Mutating a minibinder against a Lentzea Big-1 domain protein

The target was a Big-1 domain-containing protein from Lentzea, possibly just one domain of it. The site comprised a loop of mostly small residues bearing a phenylalanine, along with a more polar stretch of loop and strand.

Target sequence: MPVLAVVATSTTASACGAFCTGTALEARPASGTPLTLEAVLTSDGSPVAGGRVAFYTRATGPTGGEEGRLIAQATTDSSGVARHVVQRGEQALAYEGATLNGYQARFDNLDELNGVRYCSSSADGSLRG

Starting minibinder, 63 residues: GARAREARLRRALSEAAWRNFESDLRFLRENPERLGRLSRRQRRVFREPFGLTVAQLRGIVAL

The predicted pose of the binder on its target:
């Protein structure tokens, strides 16, 4: 049973702020036809609705540097899930000279949400599915 | 312990860690009295990943 401990390990990246409520972000392996990206945002084990999650590619550029391009943004639902369908599949994420290694979901705390200032978090996900 | 965890955090922390730090600075600029009342946990948030003392933090907030 995969435990959200991997995501909680990512939120031990919760060297979270001194003045925010910690979060955990899970990036599910991408799956489905058409390809669907899915991230789950929680705080203290409870879903965080209304959180804006950005999905970025994880790629190695032509010079060997790590690169990321914005794929999309999505808002978490009442179960804490942000979802984006990549209409043309993984091929739509490729770009010249880069090696696509996966994706990253990011929740960046810019404003209070439901009266709570949440910490930012991120998680890496696989594109194979 | 802390060193192995810190190394994993540093690798994982690129955007989120900096966003949380920026958010903390904004909060402290708006609430400067809080610099004198940081808890042990709050001081650790600045010390462990960033190597900042309260005095250094105070200087950064003033910028």

All structures and binding effects described here were predicted by computation, and none was measured.

At the start, binder helix 2 lay across the site, with Asn20 hydrogen-bonded to the backbone of target Ser120 and Asp24 to that of target Ala18 and Phe19. Binder Phe27, Leu28, Arg34 and Leu38 gathered around target Phe19. This design was the first lead.

Predicted engagement of the target waned in the R34E/R41M/F46I mutant, which was dropped. Binder Arg34 had rested on target Phe19 and binder Arg41 had bonded to the target Ala18 backbone, but neither replacement held a contact. Binder Ile46 still met target Ala18, and the pose shifted. The lost arginine contacts may have contributed.

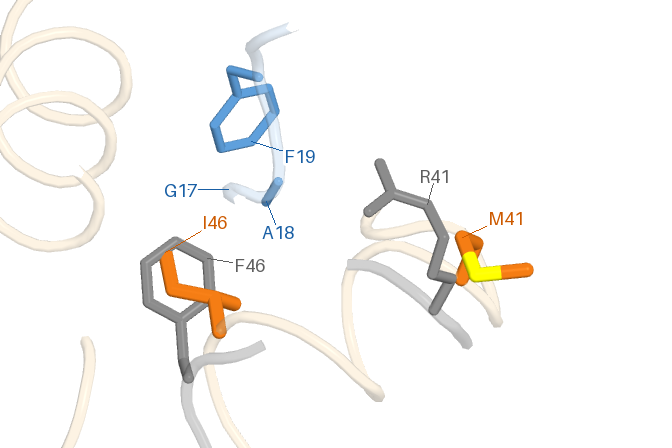
F46I and R41M near target Ala18 and Phe19, with old side chains gray, new ones orange and target residues blue. Here and below, any dashes link polar atoms that lie close in one sampled model; the text follows the consensus of the predictions, so the two can differ.

E6K/R19L/Q42R/P49T appeared beneficial to modelled binding and became the current lead. Binder Leu19 gave up a salt bridge to target Asp108 but lay against it and Ser120. In helix 4, Arg42 kept the backbone bond to target Ala18 and reached Phe19, while Thr49 met target Ala15. Binder Lys6 made no lasting contact. Binder Asn20 gained a backbone bond to target Ala15 as binder Arg41 lost its own to Ala18. Broader coverage of the loop plausibly outweighed the losses.

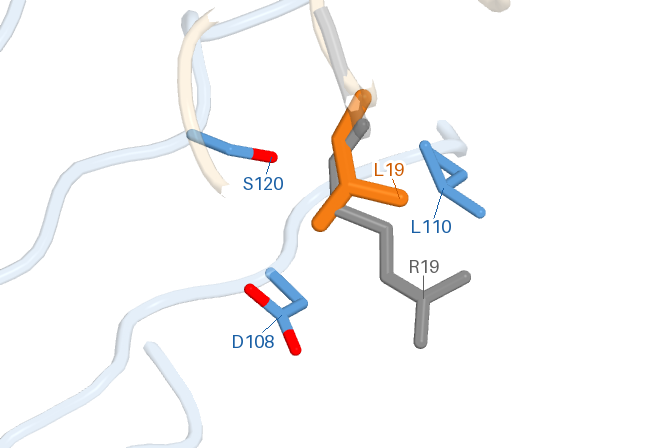
R19L beside target Asp108, Leu110 and Ser120.

If S23L/D24E were made, binding would be expected to suffer severely, so the lead stood. No reliable pose emerged. Binder Ser23 had only grazed target Arg117, whereas binder Asp24 had bonded to the loop backbone, a fit that glutamate's extra methylene might spoil.

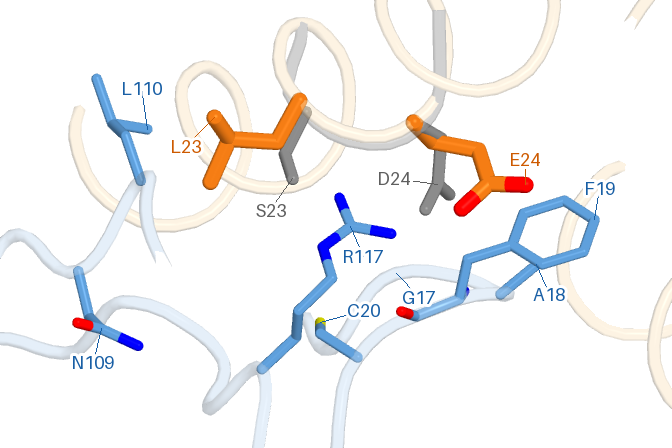
D24E and S23L laid onto the earlier pose, near target Ala18, Phe19 and Arg117.

N20E/F27L against the current lead gave a large predicted advantage to the lead. The mutant could not be placed with confidence. Binder Asn20 had bonded to the backbone of target Ala15 and Ser120, and glutamate lacks its amide donor. Leucine also removed the binder ring lying against target Phe19 and Arg117, so either mutation could have been responsible.

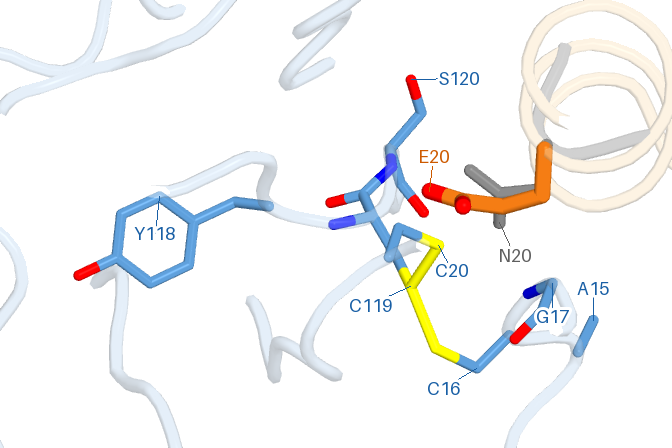
N20E laid onto the earlier pose, near target Ala15, Cys16 and Ser120.

What D24F/R26K produced was far weaker predicted binding, with no dependable pose, and it was discarded. Binder Arg26 had merely brushed target Leu110, and lysine kept its charge. The likelier cause was replacing binder Asp24 with a bulky ring unable to accept its hydrogen bonds.

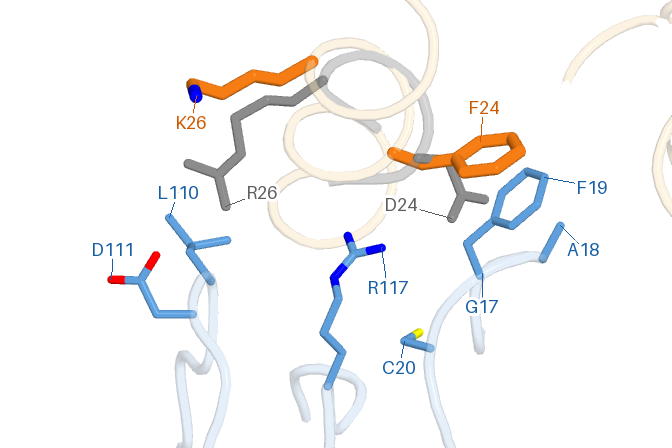
D24F and R26K overlaid on the earlier pose, near target Ala18, Phe19 and Leu110.

Computed engagement fell sharply with F27Y/L28E, which was not kept. Both original binder residues had pressed against target Phe19. A hydroxyl and a carboxylate probably suited that nonpolar contact poorly, though the pose was too uncertain to tell.

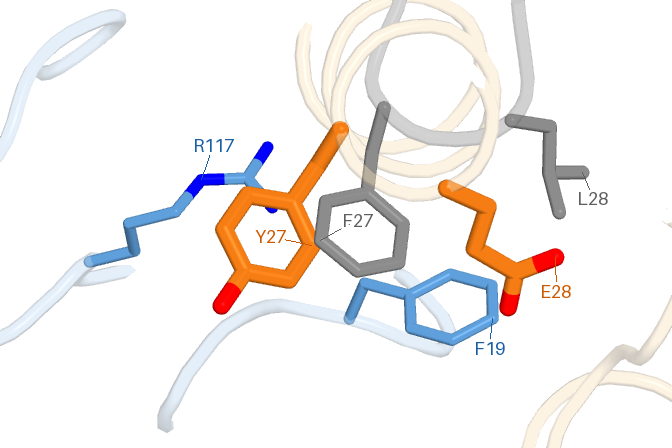
F27Y and L28E overlaid on the earlier pose, beside target Phe19 and Arg117.

A17S/S23A/F46L appeared highly detrimental to predicted binding and was set aside without a settled pose. Binder Ala17 and Ser23 had made only glancing contacts, while binder Phe46 had covered target Ala18 and Phe19. Losing that ring may have mattered, as may serine's lower helix propensity at position 17.

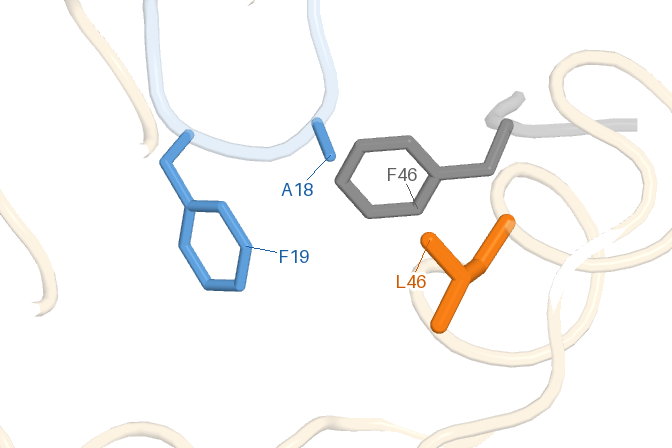
F46L beside target Ala18 and Phe19.

If L19M/D24N/F50L were made, binding would be badly compromised according to the prediction, which gave no trustworthy pose. The lead was retained. Binder Leu19 had contacted target Asp108 and Ser120, and binder Phe50 had touched target Gly17. Asparagine kept the size of binder Asp24 without its charge, hinting that the loop's backbone amides favored a carboxylate, though this mutation was not isolated.

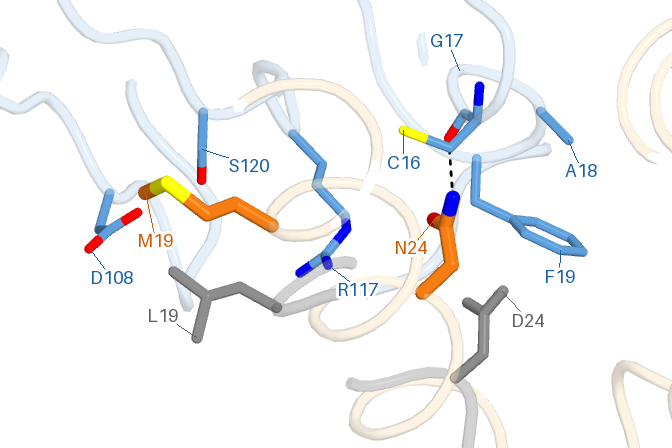
D24N and L19M near target Ala18, Phe19 and Asp108.

Between A16N/N20M/R42Y and the current lead, the computed advantage lay heavily with the lead. Binder Asn16 found a backbone bond to target Ser122, but binder Met20 and Tyr42 touched the loop without their predecessors' hydrogen bonds. The pose shifted, and helix 4 lost contacts with target Gly17 and Ala15. Packing apparently could not replace those polar anchors.

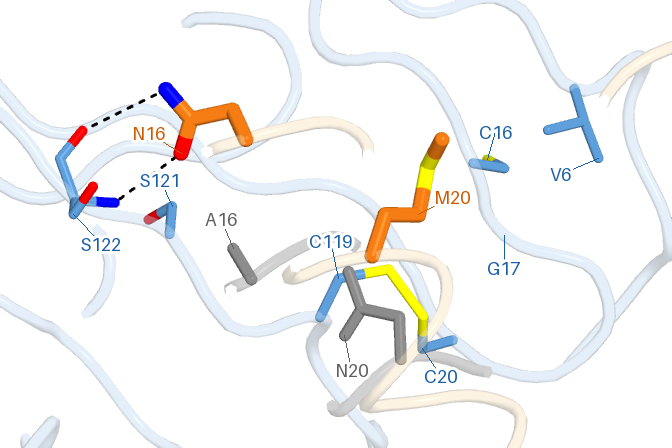
N20M and A16N near target Cys16, Cys119 and Ser122.

What A16T/R41F produced was tighter predicted binding, and it became the current lead. Binder Thr16 sat against target Ser120 and Ser121, as alanine had. Binder Arg41 had scarcely reached target Ala18, and phenylalanine held no contact there. Threonine may have fitted the serine-rich strand better, but the contacts did not explain the gain.

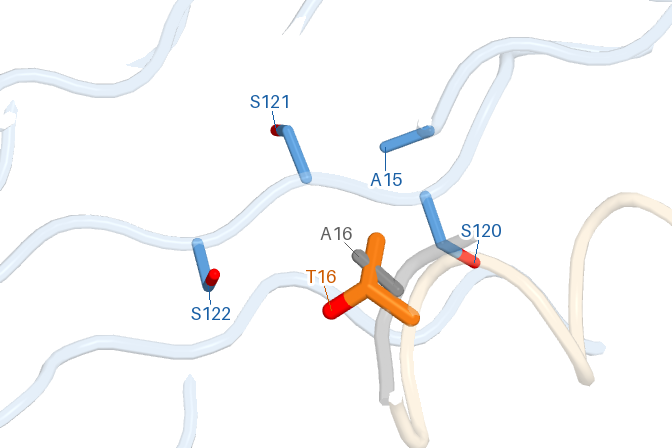
A16T beside target Ser120, Ser121 and Ser122.

Modelled engagement dropped steeply for T16N/N20H/D24F, which had no credible pose and was rejected. Besides altering the contact with the target strand, it replaced both binder Asn20 and Asp24, presumably removing the backbone hydrogen bonds that positioned helix 2.

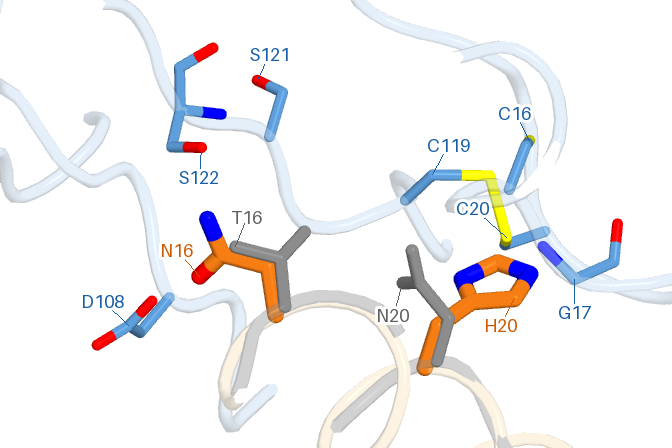
N20H and T16N laid onto the earlier pose, near target Cys16, Cys119 and Ser121.

T16L/R26D/F27Q/T49W appeared very harmful to computed binding, and the lead stayed. Aspartate might have relieved repulsion between binder Arg26 and target Arg117. However, the binder also lost its Phe27 ring and placed bulky residues where threonines had met target Ser120, Ser121 and Ala15. With no reliable pose, the cause remained open.

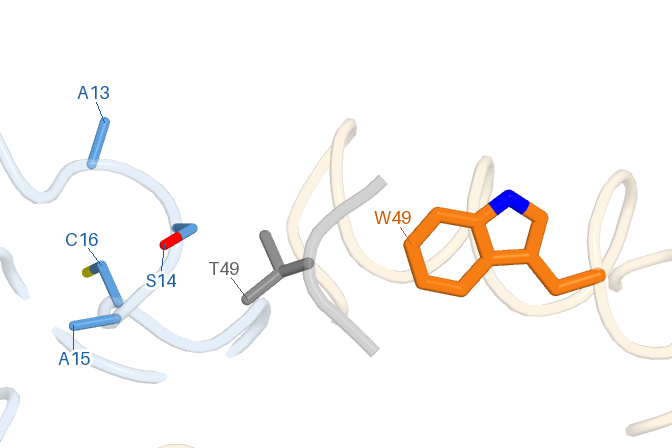
T49W overlaid on the earlier pose, near target Ser14, Ala15 and Cys16.

If L19P/L38D were made, binding would be expected to deteriorate greatly. The mutant found no firm placement and was dropped. Proline probably distorted helix 2 where Leu19 had met target Asp108, while aspartate put a charge where the binder's loop residue Leu38 had touched target Phe19.

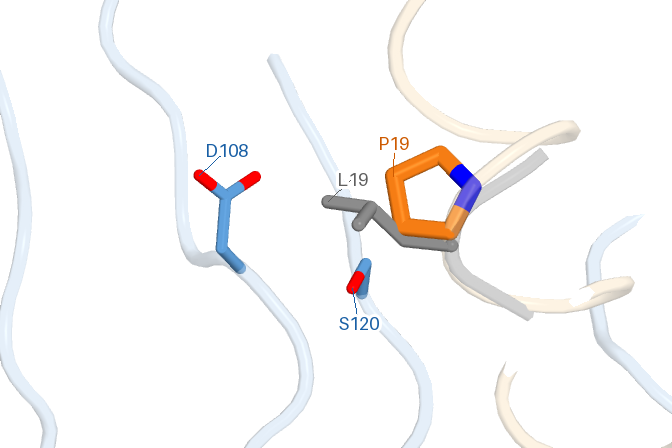
L19P near target Asp108 and Ser120.

L19Y/R42Y against the current lead left the lead far ahead in predicted binding. Binder Tyr19 reached target Leu110 as well as Asp108, but binder Tyr42 lacked arginine's bond to the target Ala18 backbone. Binder Leu38 lost target Phe19, and binder Val45 and Phe50 lost target Gly17. Both mutants carrying R42Y lost that bond, suggesting that it helped seat helix 4.

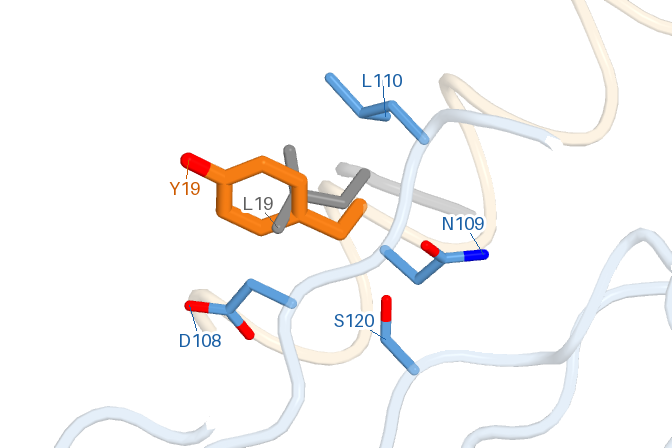
L19Y beside target Asp108 and Leu110.

What L38V/F41R/L57V produced was tighter modelled binding, making it the current lead. Binder Val38 no longer held target Phe19, the restored binder Arg41 only skimmed target Ala18, and Val57 in helix 5 made no steady contact. These contacts offered no explanation for the improvement.

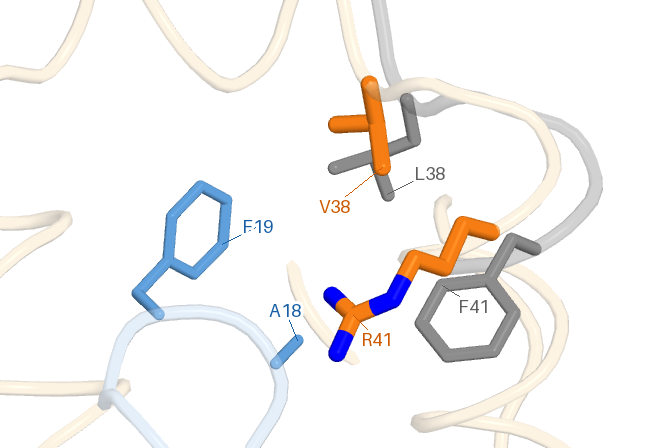
F41R and L38V near target Ala18 and Phe19.

Predicted engagement intensified with A17R/R34M, which took over as the current lead. Two marginal contacts became firm, with binder Arg17 lying against target Ala15 and Met34 of helix 3 against target Phe19. Binder Thr49 also gained a bond to the target Cys16 backbone. Arginine's reach and methionine's flexible, nonpolar chain may both have helped enclose the loop.

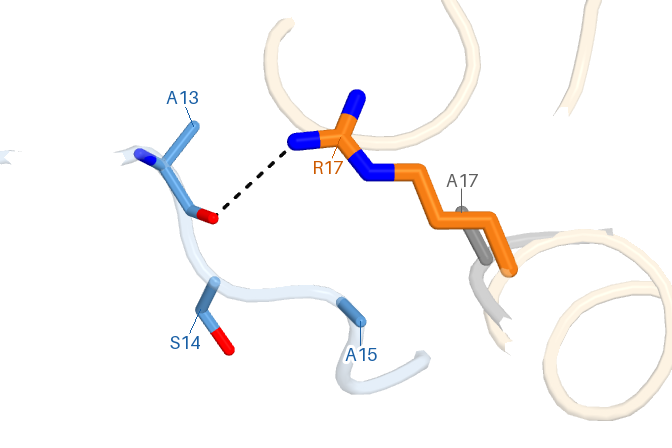
A17R beside target Ala13, Ser14 and Ala15.

T16A/N20D appeared strongly detrimental to computed binding and was not adopted. Binder Ala16 lost the contact with target Ser121 and the hydrogen bond that threonine by then made to target Ser122. Binder Asp20 still bonded to target Ser120 but no longer to the Ala15 backbone, consistent with losing an amide donor. Binder Arg17 and Thr49 also left target Ala15, and a salt bridge from binder Arg26 to target Asp111 disappeared. Earlier leads had tolerated alanine at 16, which made N20D the likelier cause.

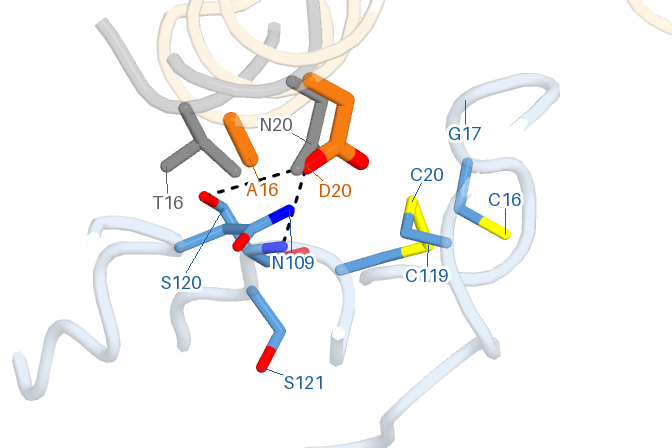
N20D and T16A near target Cys16, Ser120 and Ser121.

The best design was the lead reached with A17R/R34M. It carried E6K/A16T/A17R/R19L/R34M/L38V/Q42R/P49T/L57V and was predicted to bind far better than the start.

Final sequence: GARARKARLRRALSETRWLNFESDLRFLRENPEMLGRVSRRRRRVFRETFGLTVAQVRGIVAL

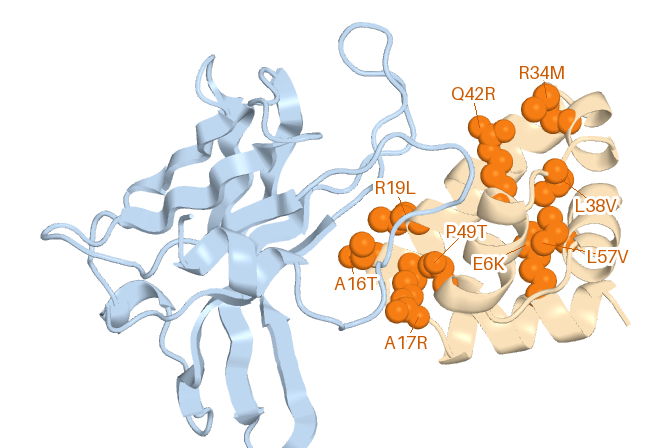
The final complex, with the target pale blue, the binder pale orange and side chains that differ from the start as orange spheres.

The predictions favored a binder that hydrogen-bonded to the backbone of the target loop from Ala15 to Phe19 and surrounded its phenylalanine. Because mutations came in groups, individual preferences remained inferences. Binder Asn20 and Asp24 seemed central, as a short neutral amide and a short carboxylate, with Arg42 and Thr49 adding backbone bonds from helix 4. Nonpolar binder Phe27, Leu28, Met34 and Phe46 covered target Phe19, while binder Val45 and Phe50 lay over target Gly17. At the edges, binder Thr16 suited the target's serine strand, Arg17 reached target Ala15, and Leu19 met target Asp108 and Leu110. Binder Arg26 and Glu30 paired with target Asp111 and Arg117, respectively.

The predictions disfavored every mutant that replaced binder Asn20 or Asp24, even conservatively. They also went against mutants with acidic residues at binder positions 28, 34 or 38, replacements of Phe27 or Phe46, tyrosine at 42, or proline within helix 2.